User: How does a binder hold a surface that combines greasy helical side chains, acidic residues and a strand whose backbone needs hydrogen-bond partners? The target is an RNase H type-1 domain-containing protein from Daphnia.

Target sequence: MYNQMHPDFTVDRNGYVIVYIDGACPGNGIQGARGGIGVWFGNNHPLNVSEPLRRHEFIHTNPTNQVAEIKAAIRACELLRNYGVERVVIFTDSQYLIDSITDWIFTWQSNGWRTYQGQPVVHKALYEELLFWTRDFDCVEWSHVPSHYNKADSLAKIGAESY

Starting nanobody: QVQLVESGGGLVQPGGSLRLSCAASGFTFSNHFMSWVRQAPGEGFEWVSSIFSSGGIYDGDSAKGRFTTSRDDAKNTLYLQMSNLQPEDTGVYYCATLVPIGRGRLKWSWGQGTQVTVSS

Folding the sequences together gives this model.
Amino acid sequence: MYNQMHPDFTVDRNGYVIVYIDGACPGNGIQGARGGIGVWFGNNHPLNVSEPLRRHEFIHTNPTNQVAEIKAAIRACELLRNYGVERVVIFTDSQYLIDSITDWIFTWQSNGWRTYQGQPVVHKALYEELLFWTRDFDCVEWSHVPSHYNKADSLAKIGAESY
Amino acid sequence: QVQLVESGGGLVQPGGSLRLSCAASGFTFSNHFMSWVRQAPGEGFEWVSSIFSSGGIYDGDSAKGRFTTSRDDAKNTLYLQMSNLQPEDTGVYYCATLVPIGRGRLKWSWGQGTQVTVSS
Repeated sequence: MYNQMHPDFTVDRNGYVIVYIDGACPGNGIQGARGGIGVWFGNNHPLNVSEPLRRHEFIHTNPTNQVAEIKAAIRACELLRNYGVERVVIFTDSQYLIDSITDWIFTWQSNGWRTYQGQPVVHKALYEELLFWTRDFDCVEWSHVPSHYNKADSLAKIGAESY
Repeated sequence: QVQLVESGGGLVQPGGSLRLSCAASGFTFSNHFMSWVRQAPGEGFEWVSSIFSSGGIYDGDSAKGRFTTSRDDAKNTLYLQMSNLQPEDTGVYYCATLVPIGRGRLKWSWGQGTQVTVSS
């Protein structure tokens, strides 16, 4: 139970709190690459996030767009948990993230985390963490938005530049 | 239609043990992580643990060291072995899973719960 007054969240017609997420990863998996996350709840919203990926989070692996995207989603869920949000719609321009978390993960959990070609799924631990962070919501919707309409885009890019 | 049926609750003295079961049907059980959640009288829901079919177990603070979560995918059954029970463990225990319901939506599906009462 949260004792902080809820900030004014935007909700859709079905009562889902609206959040946009984005990840930025200049250099995408190359050594020395930078990563950042953006989480957007509204114009000048006090909970908006623009953060770099932390060094220890990728010191043994290079950051990729996938890492940044998953981490942005985790951060959004983590924040909303503190405010007792029960229904959320998460907008992302990553169709791969959407397909992964809404469909493929259910096959992966039963097949030892392998792609259809038999290769190990990259970022198993991050996908498990994301699924775990949805535990407090009654319902989570994942929705695609084209990248130039993604409200979190600039927050993610600024976060990647904040090293 | 997803169905989750918990059983194995009951009255137990402090320090005692119980084993809860959750029979699952209406979905491919081995494709889903499963969770235990509890609600004490007059309180909100508390997450107890989650278990992935091919991966890790995630325990809440209340479960660490006392509760063991397991699953049998062949029997479509989730288990919670509880030991050293204390009065604060009293509540209704639910199993739950996250189910796709179309249009990119995932919704928690819950059982009806099983009552655990710890008292002298």

Reply: It has to match each kind of chemistry. Here CDR1, CDR2 and framework W47 meet the target's helices, while CDR3 pairs with the strand and offers positive charges to target D138 and E141. All structures and binding effects here come from computation, not measurement. Numbering is sequential along each chain rather than by an antibody scheme. Each trial builds on, and is compared with, the best design so far, called the reference.

User: Does R to P at position 105 in CDR3 strengthen or weaken the complex?

Reply: It is predicted to weaken it greatly, so the reference stays. Binder R105 rests against target E141 and forms a salt bridge with it; the variant has no reliable pose. Proline removes the charge and may also distort the strand pairing.

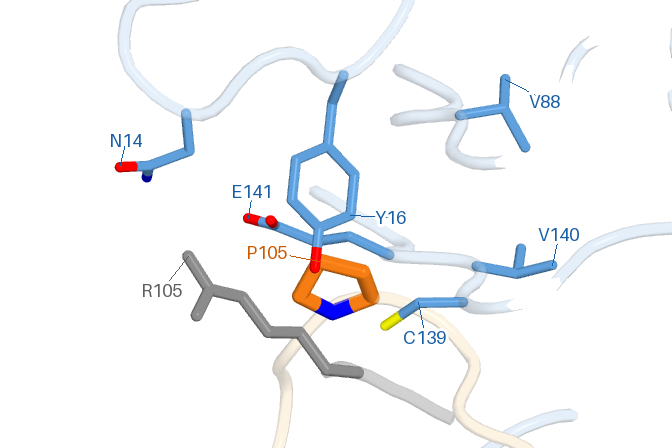
R to P at position 105, overlaid on the earlier pose near target C139, V140 and E141, with the old side chain gray, the new one orange and target residues blue. The close-ups each come from a single predicted structure, whose polar contacts are dashed; only those that persist from model to model count as bonds in the text.

User: Would P to R at position 100 with L to M at position 106, both in CDR3, make the binder better?

Reply: Probably not; it looks far worse, and neither is kept. Both original residues lie against target F106, and binder L106 shares a backbone hydrogen bond with target V140. The variant cannot be placed confidently, and the two effects cannot be separated.

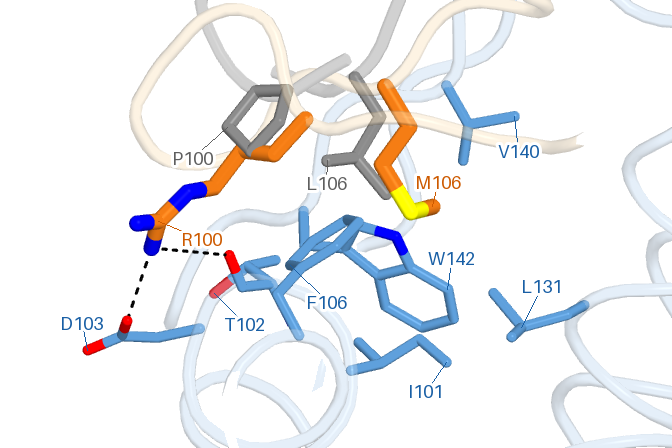
P to R at position 100 and L to M at position 106, near target F106 and V140.

User: Would G to H at position 55 in CDR2 tighten or loosen the grip?

Reply: Tighten it, by prediction, so H55 joins the reference. Neither residue makes steady contact with the target. Binder R105 gains packing against target C139, but the contacts do not explain how histidine helps.

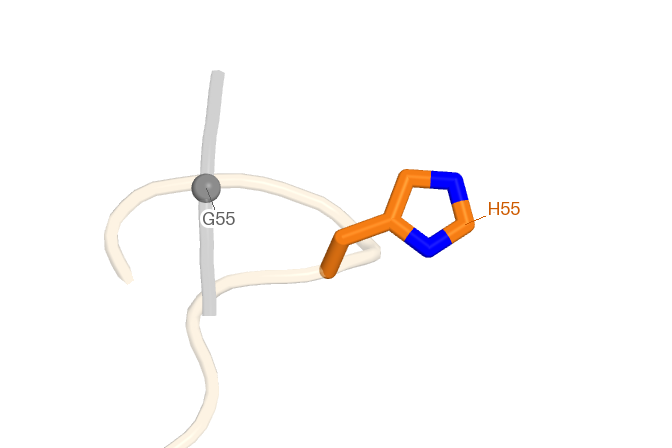
G to H at position 55, with the old binder overlaid on the new pose and no target residue near enough to draw.

User: Does N to D at position 31 in CDR1, with L to V at position 106, strengthen or weaken the complex?

Reply: It weakens the modelled complex greatly, and both are dropped. Binder N31 touches target F106 and hydrogen-bonds to S110, while binder L106 lies against target T102 and F106. No dependable pose emerges, and either the new charge or the shorter side chain could be responsible.

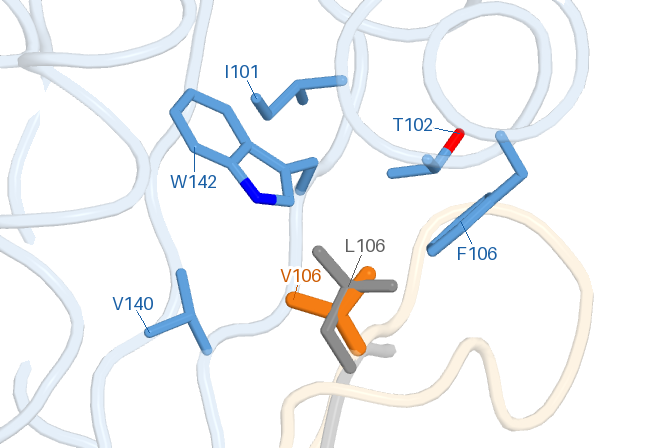
L to V at position 106, near target T102, F106 and V140.

User: Would S to A at position 53 in CDR2 make the binder better?

Reply: Probably not; it looks worse, so serine stays. Binder S53 only brushes target Q109, and alanine makes no lasting contact. The salt bridge from binder R105 to target E141 also disappears, so the cost of removing the hydroxyl may be indirect.

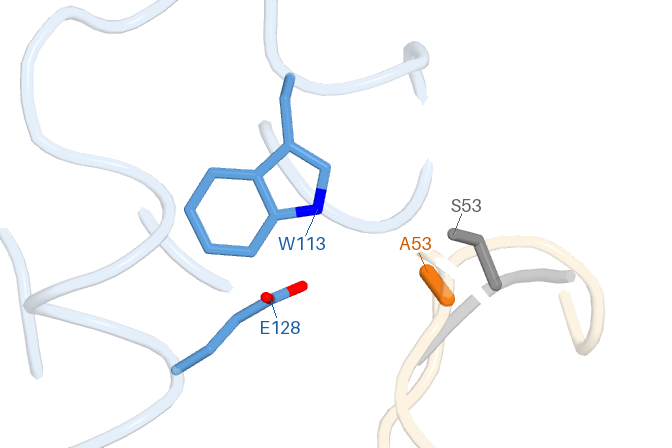
S to A at position 53, near target W113 and E128.

User: Would I to E at position 101 with R to S at position 105, both in CDR3, tighten or loosen the grip?

Reply: Loosen it, the predictions say, and neither is retained. Binder I101 grazes target C139, whereas glutamate finds no steady partner. Serine gives up arginine's packing against target Y16, C139 and E141, along with its salt bridge. Binder N31 loses its contacts, and K107 its bridge to target D138. A more negative loop plausibly suits this acidic patch poorly.

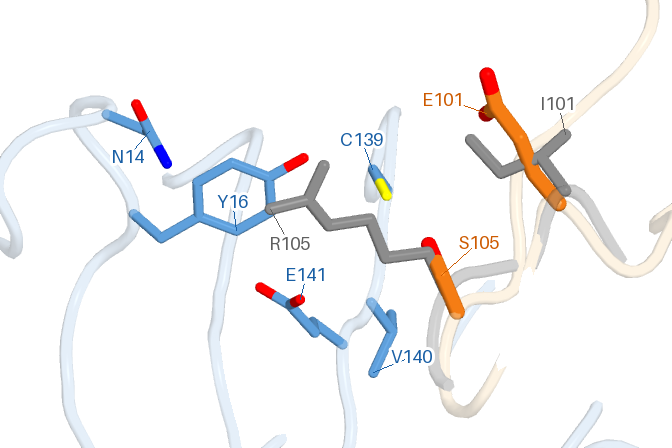
I to E at position 101 and R to S at position 105, near target Y16, C139 and E141.

User: Does N to R at position 31, with G to T at position 56 in CDR2, strengthen or weaken the complex?

Reply: It is predicted to strengthen it, and both enter the reference. Binder R31 still meets target F106 and trades the hydrogen bond to S110 for packing. Binder T56 reaches target E128, where glycine has no steady contact. The added packing may outweigh a lost hydrogen bond from binder W108 to target T134, though neither replacement can be credited alone.

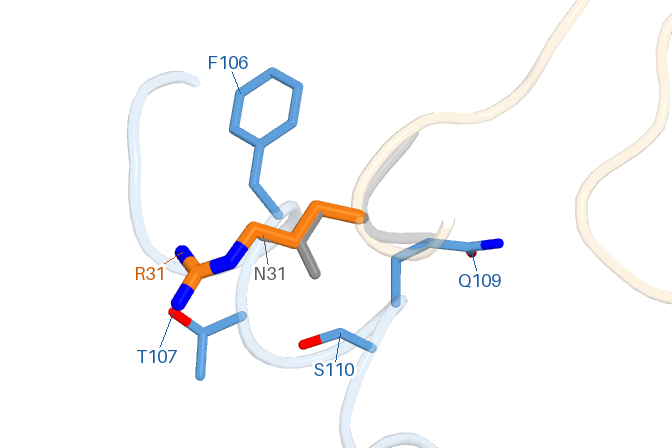
N to R at position 31, near target F106, Q109 and S110.

User: Would L to N at position 98 in CDR3 make the binder better?

Reply: Probably not; it looks far worse, so leucine remains. Binder L98 lightly touches target F106, L131 and T134, and asparagine keeps only the first of these. Such faint contacts hardly explain the large loss; leucine may help support the loop's shape.

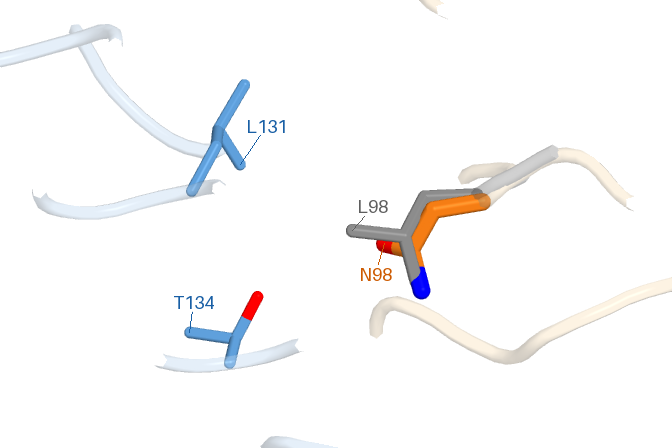
L to N at position 98, near target L131 and T134.

User: Would Y to T at position 58 in CDR2 tighten or loosen the grip?

Reply: It is expected to loosen it, and the reference stands. Binder Y58 leans on target F132, while the smaller threonine has no stable contact. Binder W47 also leaves F132, and T56 leaves target E128. Despite some gains in CDR3, uncovering that aromatic ring seems costly.

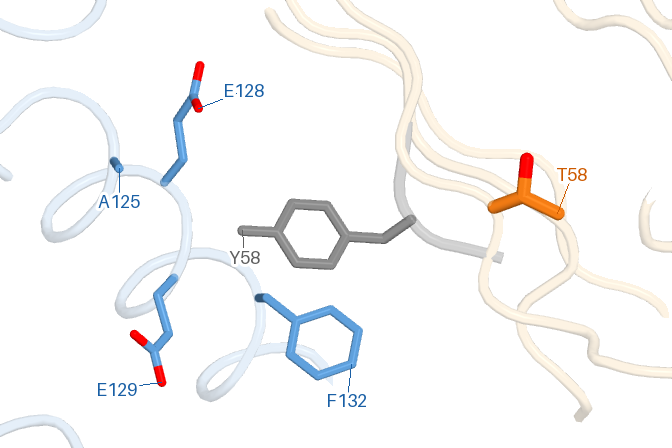
Y to T at position 58, near target E128 and F132.

User: Does F to L at position 33 in CDR1, with L to M at position 98, strengthen or weaken the complex?

Reply: It weakens the computed complex greatly, so neither carries forward. Binder L33 keeps the contact with target L131 and adds a backbone hydrogen bond to Q109, while binder M98 settles against target T134. Elsewhere, binder S53 gains a hydrogen bond, but F52, T56 and K107 lose contacts. These mixed changes do not clearly explain the drop.

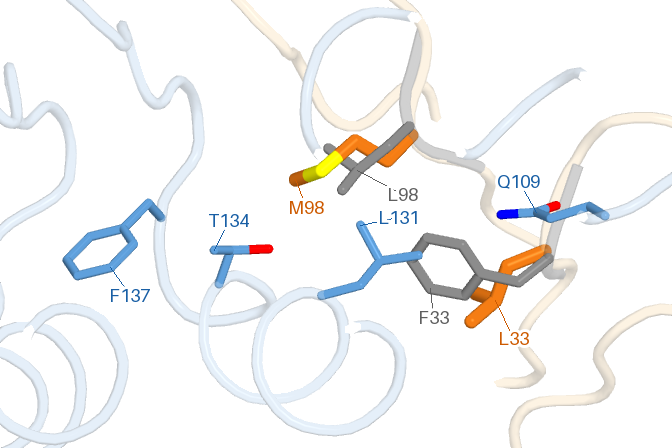
F to L at position 33 and L to M at position 98, near target Q109, L131 and T134.

User: Would L to F at position 98 with G to P at position 104, both in CDR3, make the binder better?

Reply: Probably not; it looks far worse, and both are discarded. Binder G104 pairs its backbone with target W142, and the variant has no trustworthy pose. Proline is rigid and lacks an amide hydrogen, which could spoil that pairing, but the added bulk at position 98 may also matter.

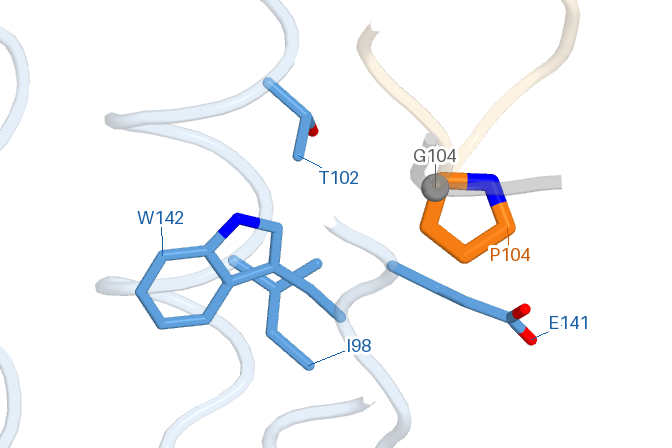
G to P at position 104, near target E141 and W142.

User: Would L to V at position 106 alone tighten or loosen the grip?

Reply: Loosen it sharply, by prediction, so leucine stays. Binder L106 combines packing against target F106 with a backbone bond to V140; with valine, the pose is uncertain. This trial isolates the replacement and suggests that a shorter, beta-branched side chain fits poorly.

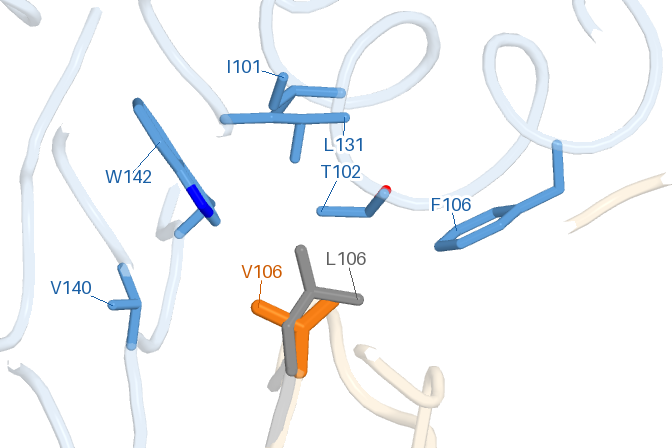
L to V at position 106, near target F106, L131 and V140.

User: Does P to Y at position 100 with L to F at position 106 strengthen or weaken the complex?

Reply: It is predicted to weaken it greatly, and the reference is unchanged. Both original residues nestle against target F106, and the variant yields no convincing pose. The rings may crowd this spot, or the loop may need proline's rigidity.

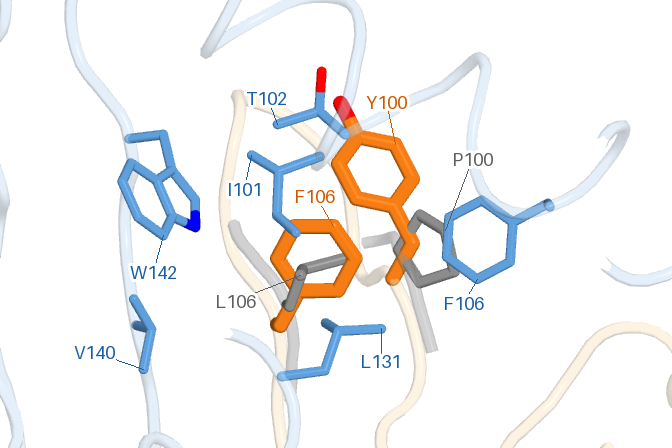
P to Y at position 100 and L to F at position 106, near target F106 and W142.

User: Would L to G at position 106 make the binder better?

Reply: Probably not; it looks far worse and is not kept. Glycine could in principle still bond to the backbone of target V140, but it has no side chain to offer target F106, and no reliable pose results. Backbone pairing alone seems insufficient.

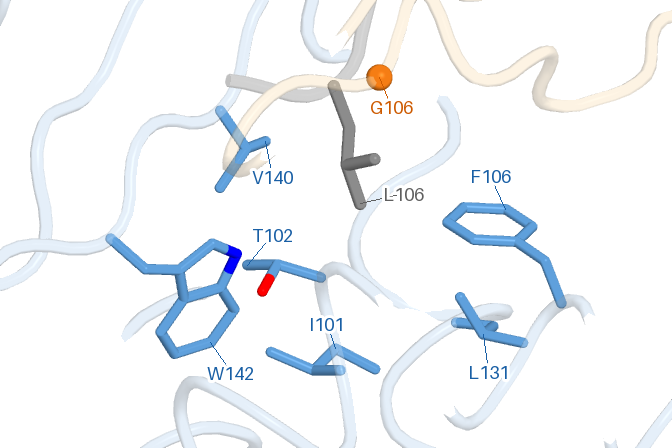
L to G at position 106, near target F106 and V140.

User: Would F to I at position 33 tighten or loosen the grip?

Reply: Tighten it, the predictions say, and I33 joins the reference. Isoleucine preserves packing against target L131 and adds a backbone hydrogen bond to Q109. Binder R31 and S53 also gain hydrogen bonds to target Q109, and binder S54 to target E128, while binder F52, K107 and W108 each give up a contact. The smaller side chain may let CDR1 and CDR2 settle against the helices.

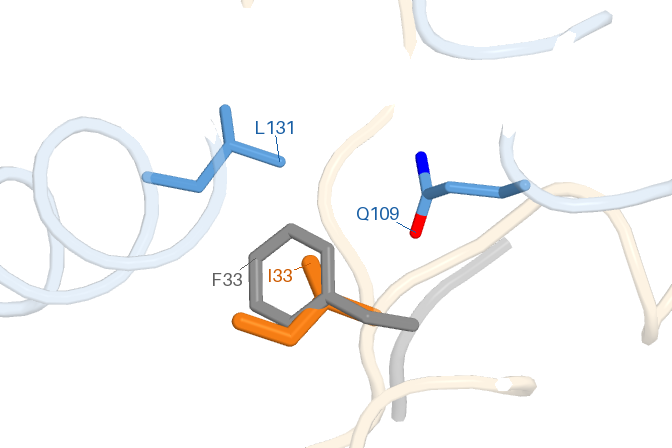
F to I at position 33, near target Q109 and L131.

User: Which design is best overall?

Reply: The one carrying R31, I33, H55 and T56, which is predicted to be far better than the start and has a confidently modelled interface.

Final sequence: QVQLVESGGGLVQPGGSLRLSCAASGFTFSRHIMSWVRQAPGEGFEWVSSIFSSHTIYDGDSAKGRFTTSRDDAKNTLYLQMSNLQPEDTGVYYCATLVPIGRGRLKWSWGQGTQVTVSS

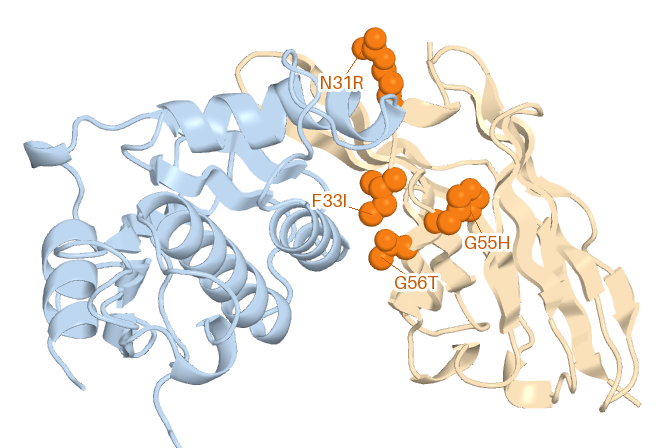
The final complex, with the target pale blue, the binder pale orange and side chains that differ from the start as orange spheres.

User: What does this target want from a binder?

Reply: Along the strand and adjoining loop, the predictions favor backbone pairing from binder G104, L106 and W108 to target W142, V140 and D138, with positive R105 and K107 facing target E141 and D138.

On the helices, they favor binder R31, H32, P100 and L106 around target F106, a compact hydrophobic I33 against target L131, and aromatic W47 and Y58 over target F132. Binder F52 covers target E128 and L131, while the small polar S53, S54 and T56 hydrogen-bond to target Q109 or E128. Binder H55 is favored without a clear structural reason.

They disfavor shortening binder L106, removing the charge of R105, the ring of Y58 or the hydroxyl of S53, and making L98 polar. Every variant altering binder L98, P100, G104 or L106 fares far worse, although P100 and G104 change only alongside other replacements.